Nanobody substitutions against a stage 0 sporulation protein A homolog

The target was a bacterial stage 0 sporulation protein A homolog.

Target sequence: MANILIVEDDYILNRGIQIALKKDGHEVVGAYSFFEGVEFLVKMQFDLFLLDINLPDGNGIAFCKKLREKSSSPVLFLTANDTEEEMLEGYEAGCDDYIAKPFSIAVLRKKIQVLLKRINSEHKKKSILQFGDLEIDREQMIVRKSGEEVHLTGKEYSLLEYLALRQGKVLTRRVLLEQVWDVDSNFIDENTLSVHVRRLRQKLEKDPKNPVYIVTVFGIGYIFGKELP

Starting nanobody, numbered sequentially rather than by an antibody scheme: EVQLVESGGGLVQPGGSLRLSCAASGFTSDILGMSWVRQAPGKGLEWIGTIIIQVGNFYNPSLKSLVTISRDNSKNTLYLQMNSLRAEDTATYYCAARRRGSPGSGGRGFDYWGQGTTVTVSS

The two are predicted to dock like this:
Amino acid sequence: MANILIVEDDYILNRGIQIALKKDGHEVVGAYSFFEGVEFLVKMQFDLFLLDINLPDGNGIAFCKKLREKSSSPVLFLTANDTEEEMLEGYEAGCDDYIAKPFSIAVLRKKIQVLLKRINSEHKKKSILQFGDLEIDREQMIVRKSGEEVHLTGKEYSLLEYLALRQGKVLTRRVLLEQVWDVDSNFIDENTLSVHVRRLRQKLEKDPKNPVYIVTVFGIGYIFGKELP
Amino acid sequence: EVQLVESGGGLVQPGGSLRLSCAASGFTSDILGMSWVRQAPGKGLEWIGTIIIQVGNFYNPSLKSLVTISRDNSKNTLYLQMNSLRAEDTATYYCAARRRGSPGSGGRGFDYWGQGTTVTVSS
């Protein structure tokens, strides 16, 4: 189930695509002009874009360029002309695939399925972080060391995840307190951070006295290591 | 109702430059955007570019380096600057506009059209 924007000036084709995709369980919005497509783009969010390249009031490639200023969602072009030059311009603008007119609805539905599956697969891969023998499963909130689950408290996990997502970046004590602990609703002193770092090191480091994952940057804060240039 | 009047067309030599104007008058407060479209002799309509109010400018990718669209809000005037003109740029150039909240409008996605101004690129 995805939110889909179609921009296609052929009324019958646009409605036909909407009906077919709604039967697949998608939420579908149809724009019948470039202007209408841009209006929807600035007001709503979509998981996939189906764009006619040649529109009387605009161009699908120009639409895609604007879209790529804020979104990596899949773009599938509908084209009456699949010349090499047009296809290259589309890929340079950031589209993911093409379909030539006339096309079968079955082929269109399959292309959409593949594009959505690819995005979901990328999200799943990003949900598991691996650093040497340390694995963080962000979907399940499970941490494993050398294949064995390590039990963390909620705050221990949140601190670890925040650091690991920013591997190689020096994070100040204040940033960590603000981002992991709510400073505005809490008068947490900086010793709270130090205690949690100590507990994480005891659970995750082979030698807590010489940490390789959660490393102190003297006088500043912490950095998440275990590899990186 | 909105009226669009193009001006600035004429004869120009290859490699030359030309600036077209489109004056908008009438009830212009609800105009969503304005565009330039051209039609070469014996050819169909070709979109050149569009200004969408408070959103930005959009150009036909094949023409982007050759044209610049701008608007003077105080005069309700749309401009098309064309450079390095070629014989194939000979056409009638139209100004067109779209109102806000006009979904599924027929034809070319525009509510208003000017009468056009002719540009001829010839030695």

Every structure and outcome described here was computed, and none was measured.

The first step, T50R in CDR2 with G104N in CDR3, greatly weakened the predicted interaction. The binder's Thr50 had rested against target Phe35 and hydrogen-bonded to the backbone of target Asp57, while its Gly104 only grazed target Glu36. The variant could not be placed reliably. Arginine may have been too long for the threonine's space, but the substitutions were not tested separately.

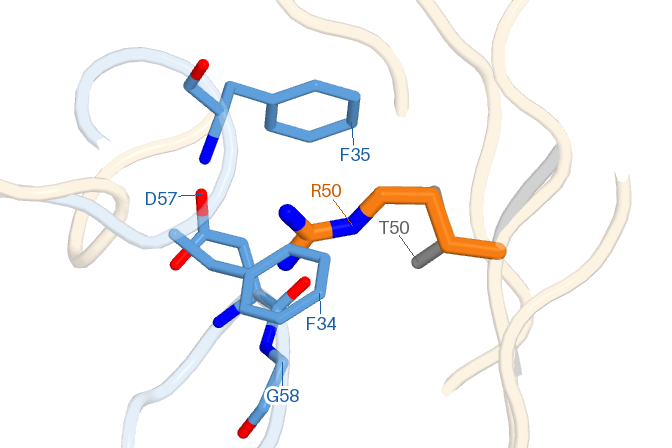
T50R laid onto the earlier pose, with the old side chain gray, the new one orange, and target Phe34, Phe35, Asp57 and Gly58 blue. Here and below, any dashes link polar atoms that lie close in one sampled model; the discussion ignores those that don't recur across predictions.

Predicted binding after P103R was improved. In CDR3, Pro103 had scarcely reached target Glu36, whereas the arginine lay against target Tyr32. Its long side chain and flat guanidinium group probably suited that aromatic ring. This variant replaced the starting design as the current lead.

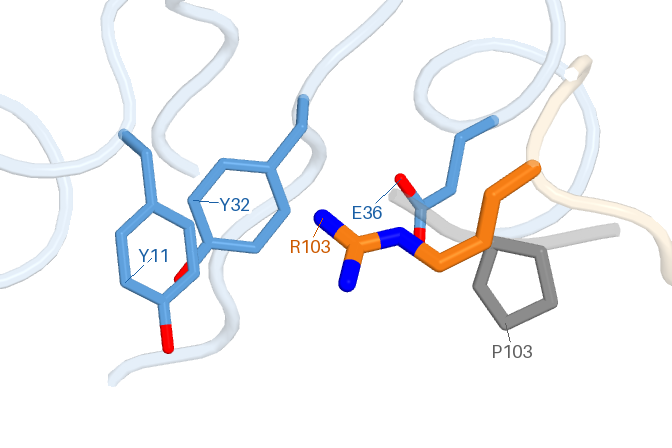
P103R with target Tyr11, Tyr32 and Glu36.

After R98K, the binder was expected to bind more loosely. Lysine at this CDR3 position kept the packing against target Phe35 but lost the hydrogen bond to target Ser33, and a new contact between binder Phe58 and target Val38 did not compensate. Since the charge was preserved, arginine's shape and hydrogen-bonding reach appeared to matter.

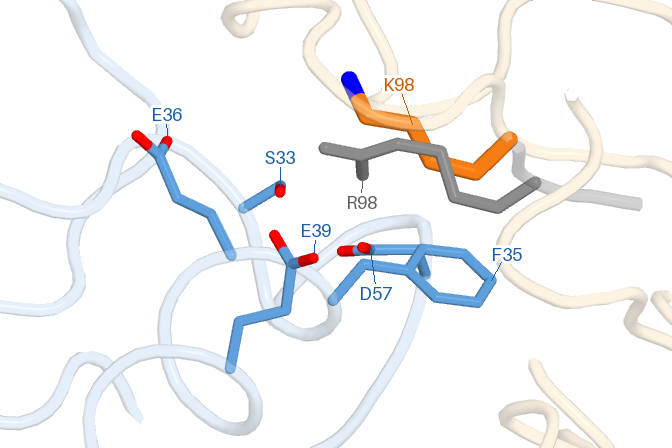
R98K with target Ser33, Phe35, Glu36, Glu39 and Asp57.

Set against the current lead, L32F with G104P was computed to bind better. In CDR1, Leu32 had touched target Phe35 and Glu39, and the broader phenylalanine extended this to target Val38. Binder position 104 made no lasting contact as either glycine or proline. The added nonpolar packing was a plausible cause, although proline might also have stiffened CDR3. Both substitutions joined P103R in the current lead.

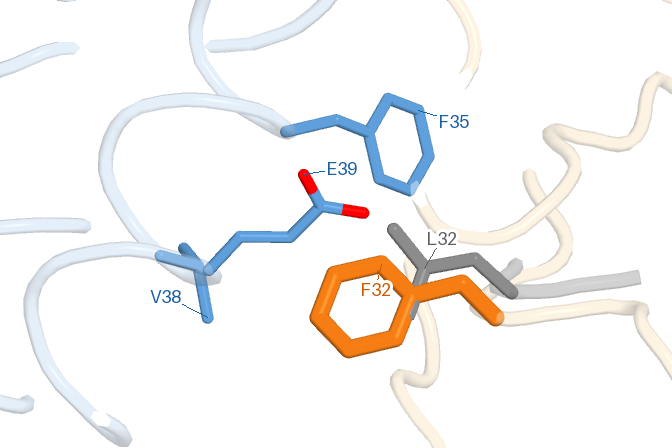
L32F with target Phe35, Val38 and Glu39.

When F32H was tried, the current lead remained by far the better predicted binder. Histidine stayed against target Glu39 but lost target Phe35 and Val38. A smaller, more polar ring seemed a poor match for these hydrophobic side chains of the target helix.

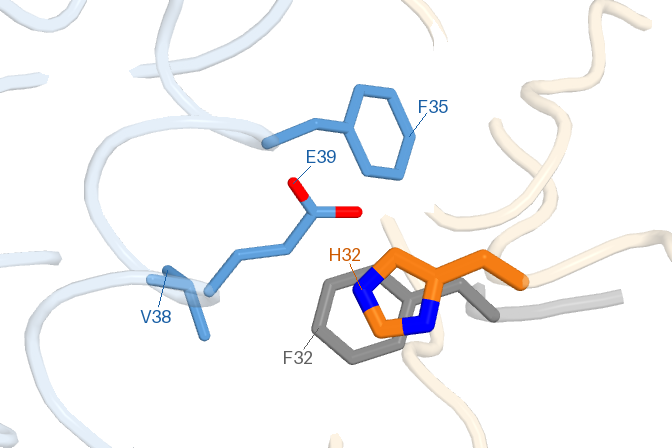
F32H with target Phe35, Val38 and Glu39.

With G56E engineered into CDR2, the binder became a much looser predicted partner. Gly56 had only brushed target Lys66, and although glutamate might have paired with that lysine, no dependable complex emerged. The contacts did not explain the loss; the loop may have needed glycine's small size or backbone freedom.

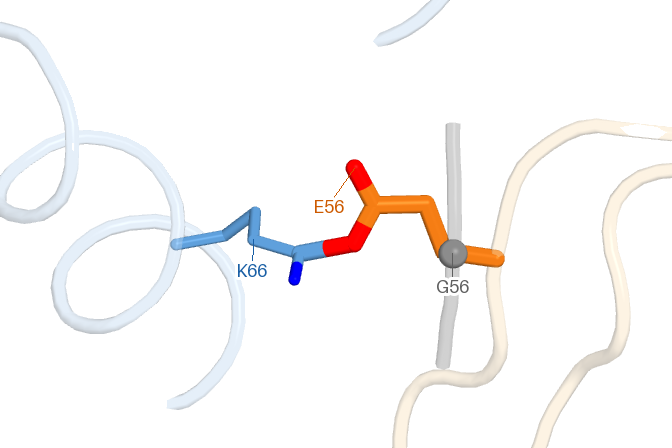
G56E with target Lys66.

The effect of F32Y with G33N, both in CDR1, was to weaken the modelled interaction severely. The binder's new Tyr32 held no stable contact, while its Asn33 lay against target Phe35, which glycine had hardly touched. Elsewhere, binder Ile52 gained target Phe34, binder Arg103 hydrogen-bonded to the backbone of target Gly30, and binder Arg108 left target Pro56. Such scattered changes suggested a shifted binding pose, which could not be assigned to either substitution alone.

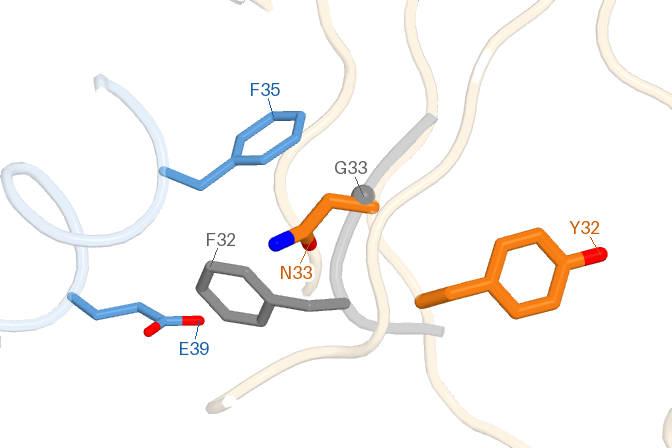
F32Y and G33N with target Phe35 and Glu39, the old binder laid onto the new pose.

Computed binding after R103S and R108A in CDR3 was reduced. In the current lead, Arg103 both lay against target Tyr32 and formed a salt bridge with target Glu36, and serine kept neither interaction. Binder Ala108 still touched target Pro56, as the arginine had. The contacts pointed toward position 103, without excluding a cost at 108.

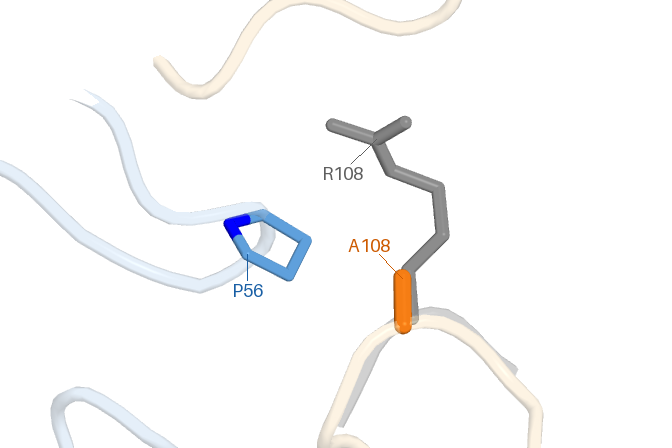
R108A with target Pro56.

After R103Y, the binder was predicted to bind far more loosely. Tyrosine found no persistent contact, giving up both the packing with target Tyr32 and the salt bridge to target Glu36. A neutral ring apparently could not stand in for a flexible, positive side chain beside this aromatic and acidic pair.

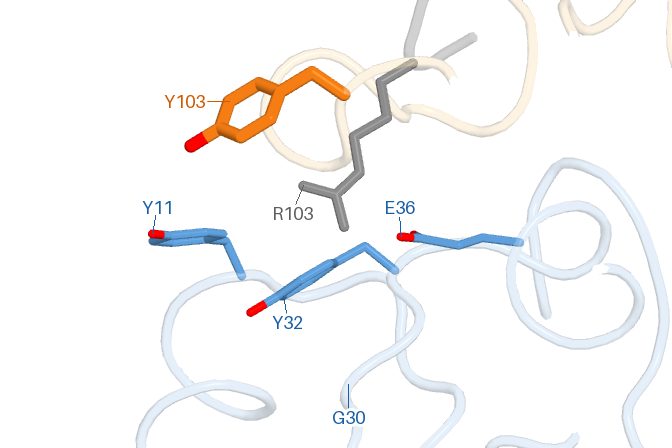
R103Y with target Tyr11, Gly30, Tyr32 and Glu36.

Compared with the current lead, F32L with R98H came out much worse in the prediction. Binder Leu32 retained only target Phe35. Binder His98 touched target Phe35 and Asp57, but offered a hydrogen bond to Asp57 where the lead's Arg98 made a salt bridge. Binder Thr50, Val55 and Arg108 also parted from target Phe35, Val38 and Pro56, respectively. Together, the smaller side chains seemed to loosen packing well beyond their own positions.

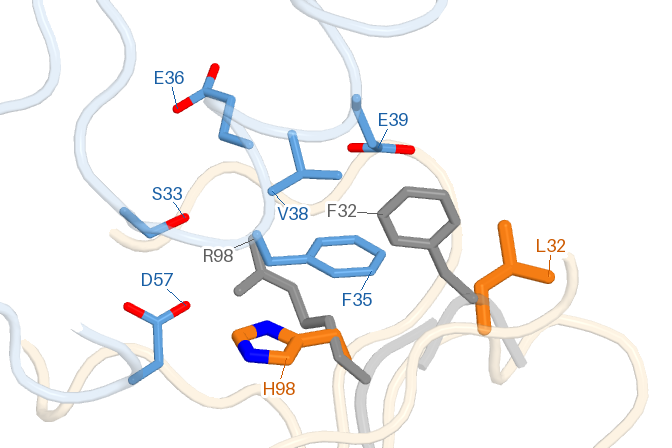
R98H and F32L with target Ser33, Phe35, Val38, Glu39 and Asp57.

Once S35D was introduced, the current lead was by a wide margin the better predicted binder. Ser35 of CDR1 had made only glancing contact with target Phe35, and the variant had no trustworthy pose. A carboxylate may have been costly to bury near that ring and the like-charged target Asp57.

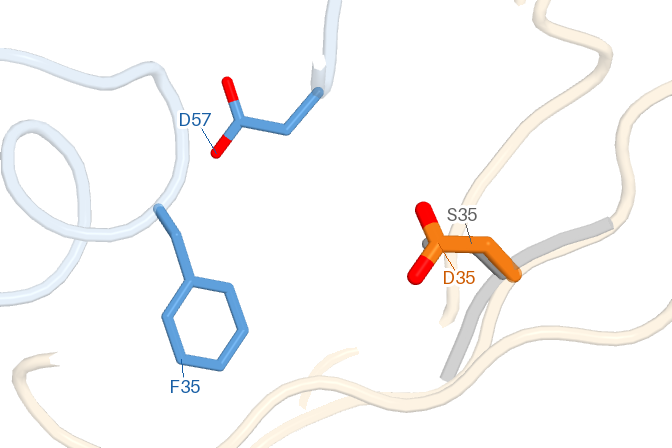
S35D with target Phe35 and Asp57.

With G101H built into CDR3, the target was predicted to find the binder a looser partner. The binder's backbone hydrogen bond to target Glu39 survived, and the histidine side chain added its own bond to the same glutamate. The contacts therefore did not account for the decline, which may have reflected lost glycine flexibility.

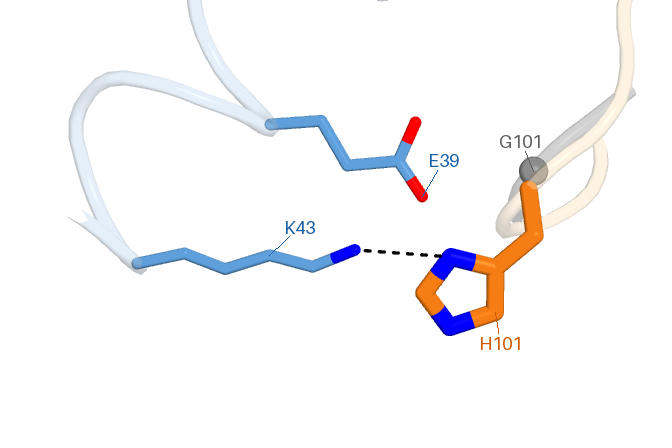
G101H with target Glu39 and Lys43.

The pairing of F58V with R98F sharply weakened the predicted interaction. Phe58 of CDR2 had lain against target Phe34, Ala62 and Lys66, while binder Arg98 had packed with target Phe35 and paired with target Asp57. No convincing arrangement was found for the variant. Loss of the ring at 58, loss of the charge at 98, or both could have been responsible.

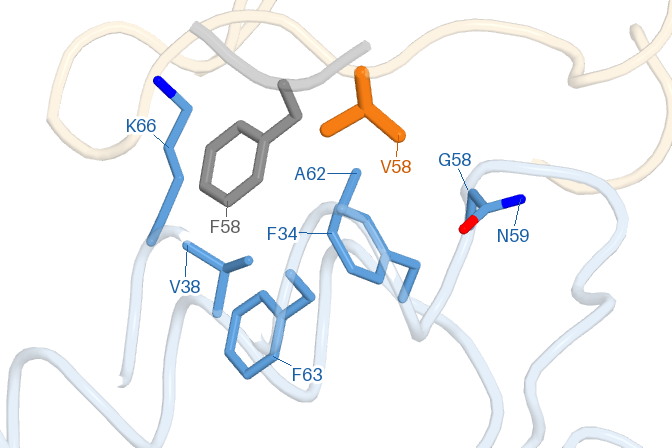
F58V among target residues including Phe34, Val38, Ala62 and Lys66.

Modelled binding after F32K and S35M was greatly reduced. Binder Lys32 kept only target Phe35 and formed no salt bridge with target Glu39, while binder Met35 reached target Asp57. Binder Thr50 traded its packing with target Phe35 for a hydrogen bond to the Asp57 backbone. Target Val38 met binder Phe58 instead of Val55, and binder Trp47 lost target Ala62. A charge on the hydrophobic patch and extra bulk nearby may have combined to unsettle the fit.

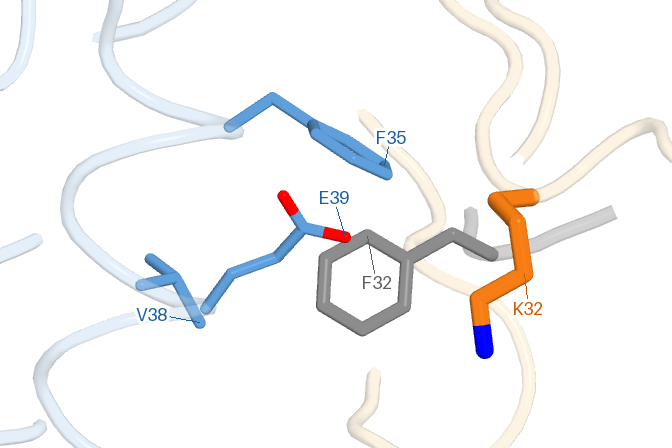
F32K with target Phe35, Val38 and Glu39.

After F58L, the binder was expected to hold the target less tightly. Leucine preserved contact with target Phe34 and Lys66 but missed target Ala62, and new packing between binder Val55 and target Lys66 did not make up the difference. This site appeared to reward the breadth of a ring as well as hydrophobicity.

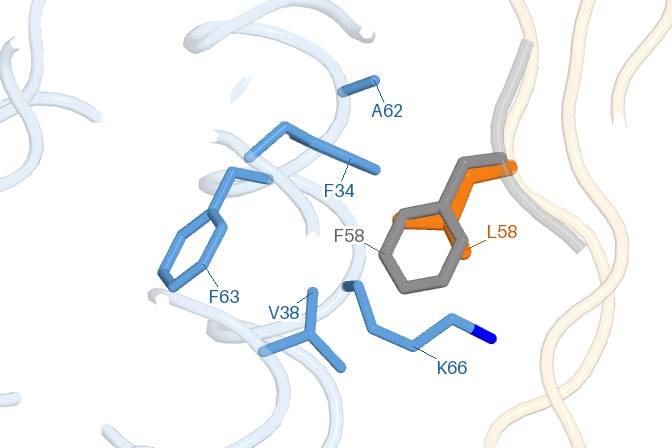
F58L with target Phe34, Val38, Ala62, Phe63 and Lys66.

Relative to the current lead, F32Y with R103S was computed to be worse. The binder's Tyr32 touched target Phe35 and Glu39 but not Val38, perhaps because its hydroxyl fitted poorly there. Binder Ser103 again lacked the arginine's contacts with target Tyr32 and Glu36. Either loss could have contributed. The decline was milder than with F32Y and G33N, hinting that tyrosine alone had not caused that larger fall.

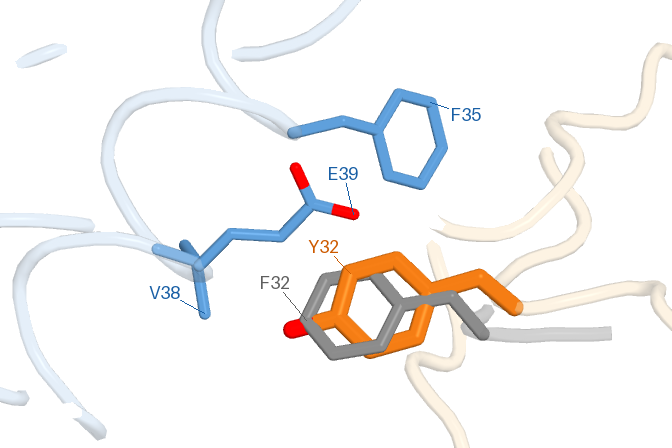
F32Y with target Phe35, Val38 and Glu39.

When F110V was made in CDR3, the current lead remained much the better predicted binder. Phe110 had rested against target Phe35 and Asp57, and the valine variant could not be positioned with confidence. The short, branched side chain probably left a gap beside the target ring.

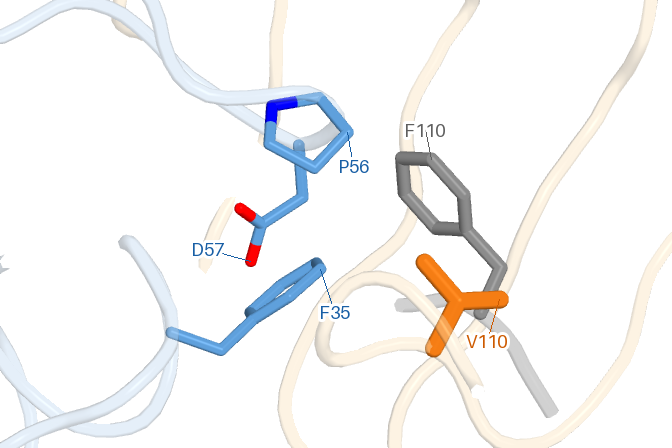
F110V with target Phe35, Pro56 and Asp57.

The best design overall carried L32F, P103R and G104P. It was predicted to bind far better than the starting nanobody, with moderate confidence in the modelled interface.

Final sequence: EVQLVESGGGLVQPGGSLRLSCAASGFTSDIFGMSWVRQAPGKGLEWIGTIIIQVGNFYNPSLKSLVTISRDNSKNTLYLQMNSLRAEDTATYYCAARRRGSRPSGGRGFDYWGQGTTVTVSS

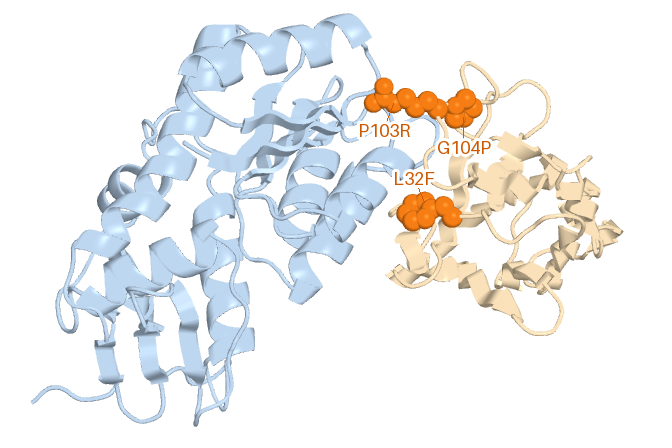
The final complex, with the target pale blue, the binder pale orange, and side chains that differ from the start as orange spheres.

The predictions favored a binder that enclosed target Phe35 and covered the neighboring Phe34 and Val38 with nonpolar side chains. Phenylalanine was the preferred residue among those tried at binder positions 32, 58 and 110. Binder Thr50, Ile52 and Val55 completed that packing, while framework Trp47 and Pro61 lay along the target stretch from Asp57 to Ala62. Of these supporting residues only Thr50 was varied, and never alone. Arginine was favored at binder positions 98 and 103, where it could both lie against a ring and pair with a carboxylate: target Phe35 and Asp57 for the former, target Tyr32 and Glu36 for the latter.

The predictions disfavored smaller or more polar replacements for those phenylalanines, and replacement of either arginine, even by lysine at 98. They also favored leaving binder Ser35, Gly56 and Gly101 small and uncharged. At such positions, neither a nearby opposite charge nor an added hydrogen bond was enough to make a larger side chain improve predicted binding.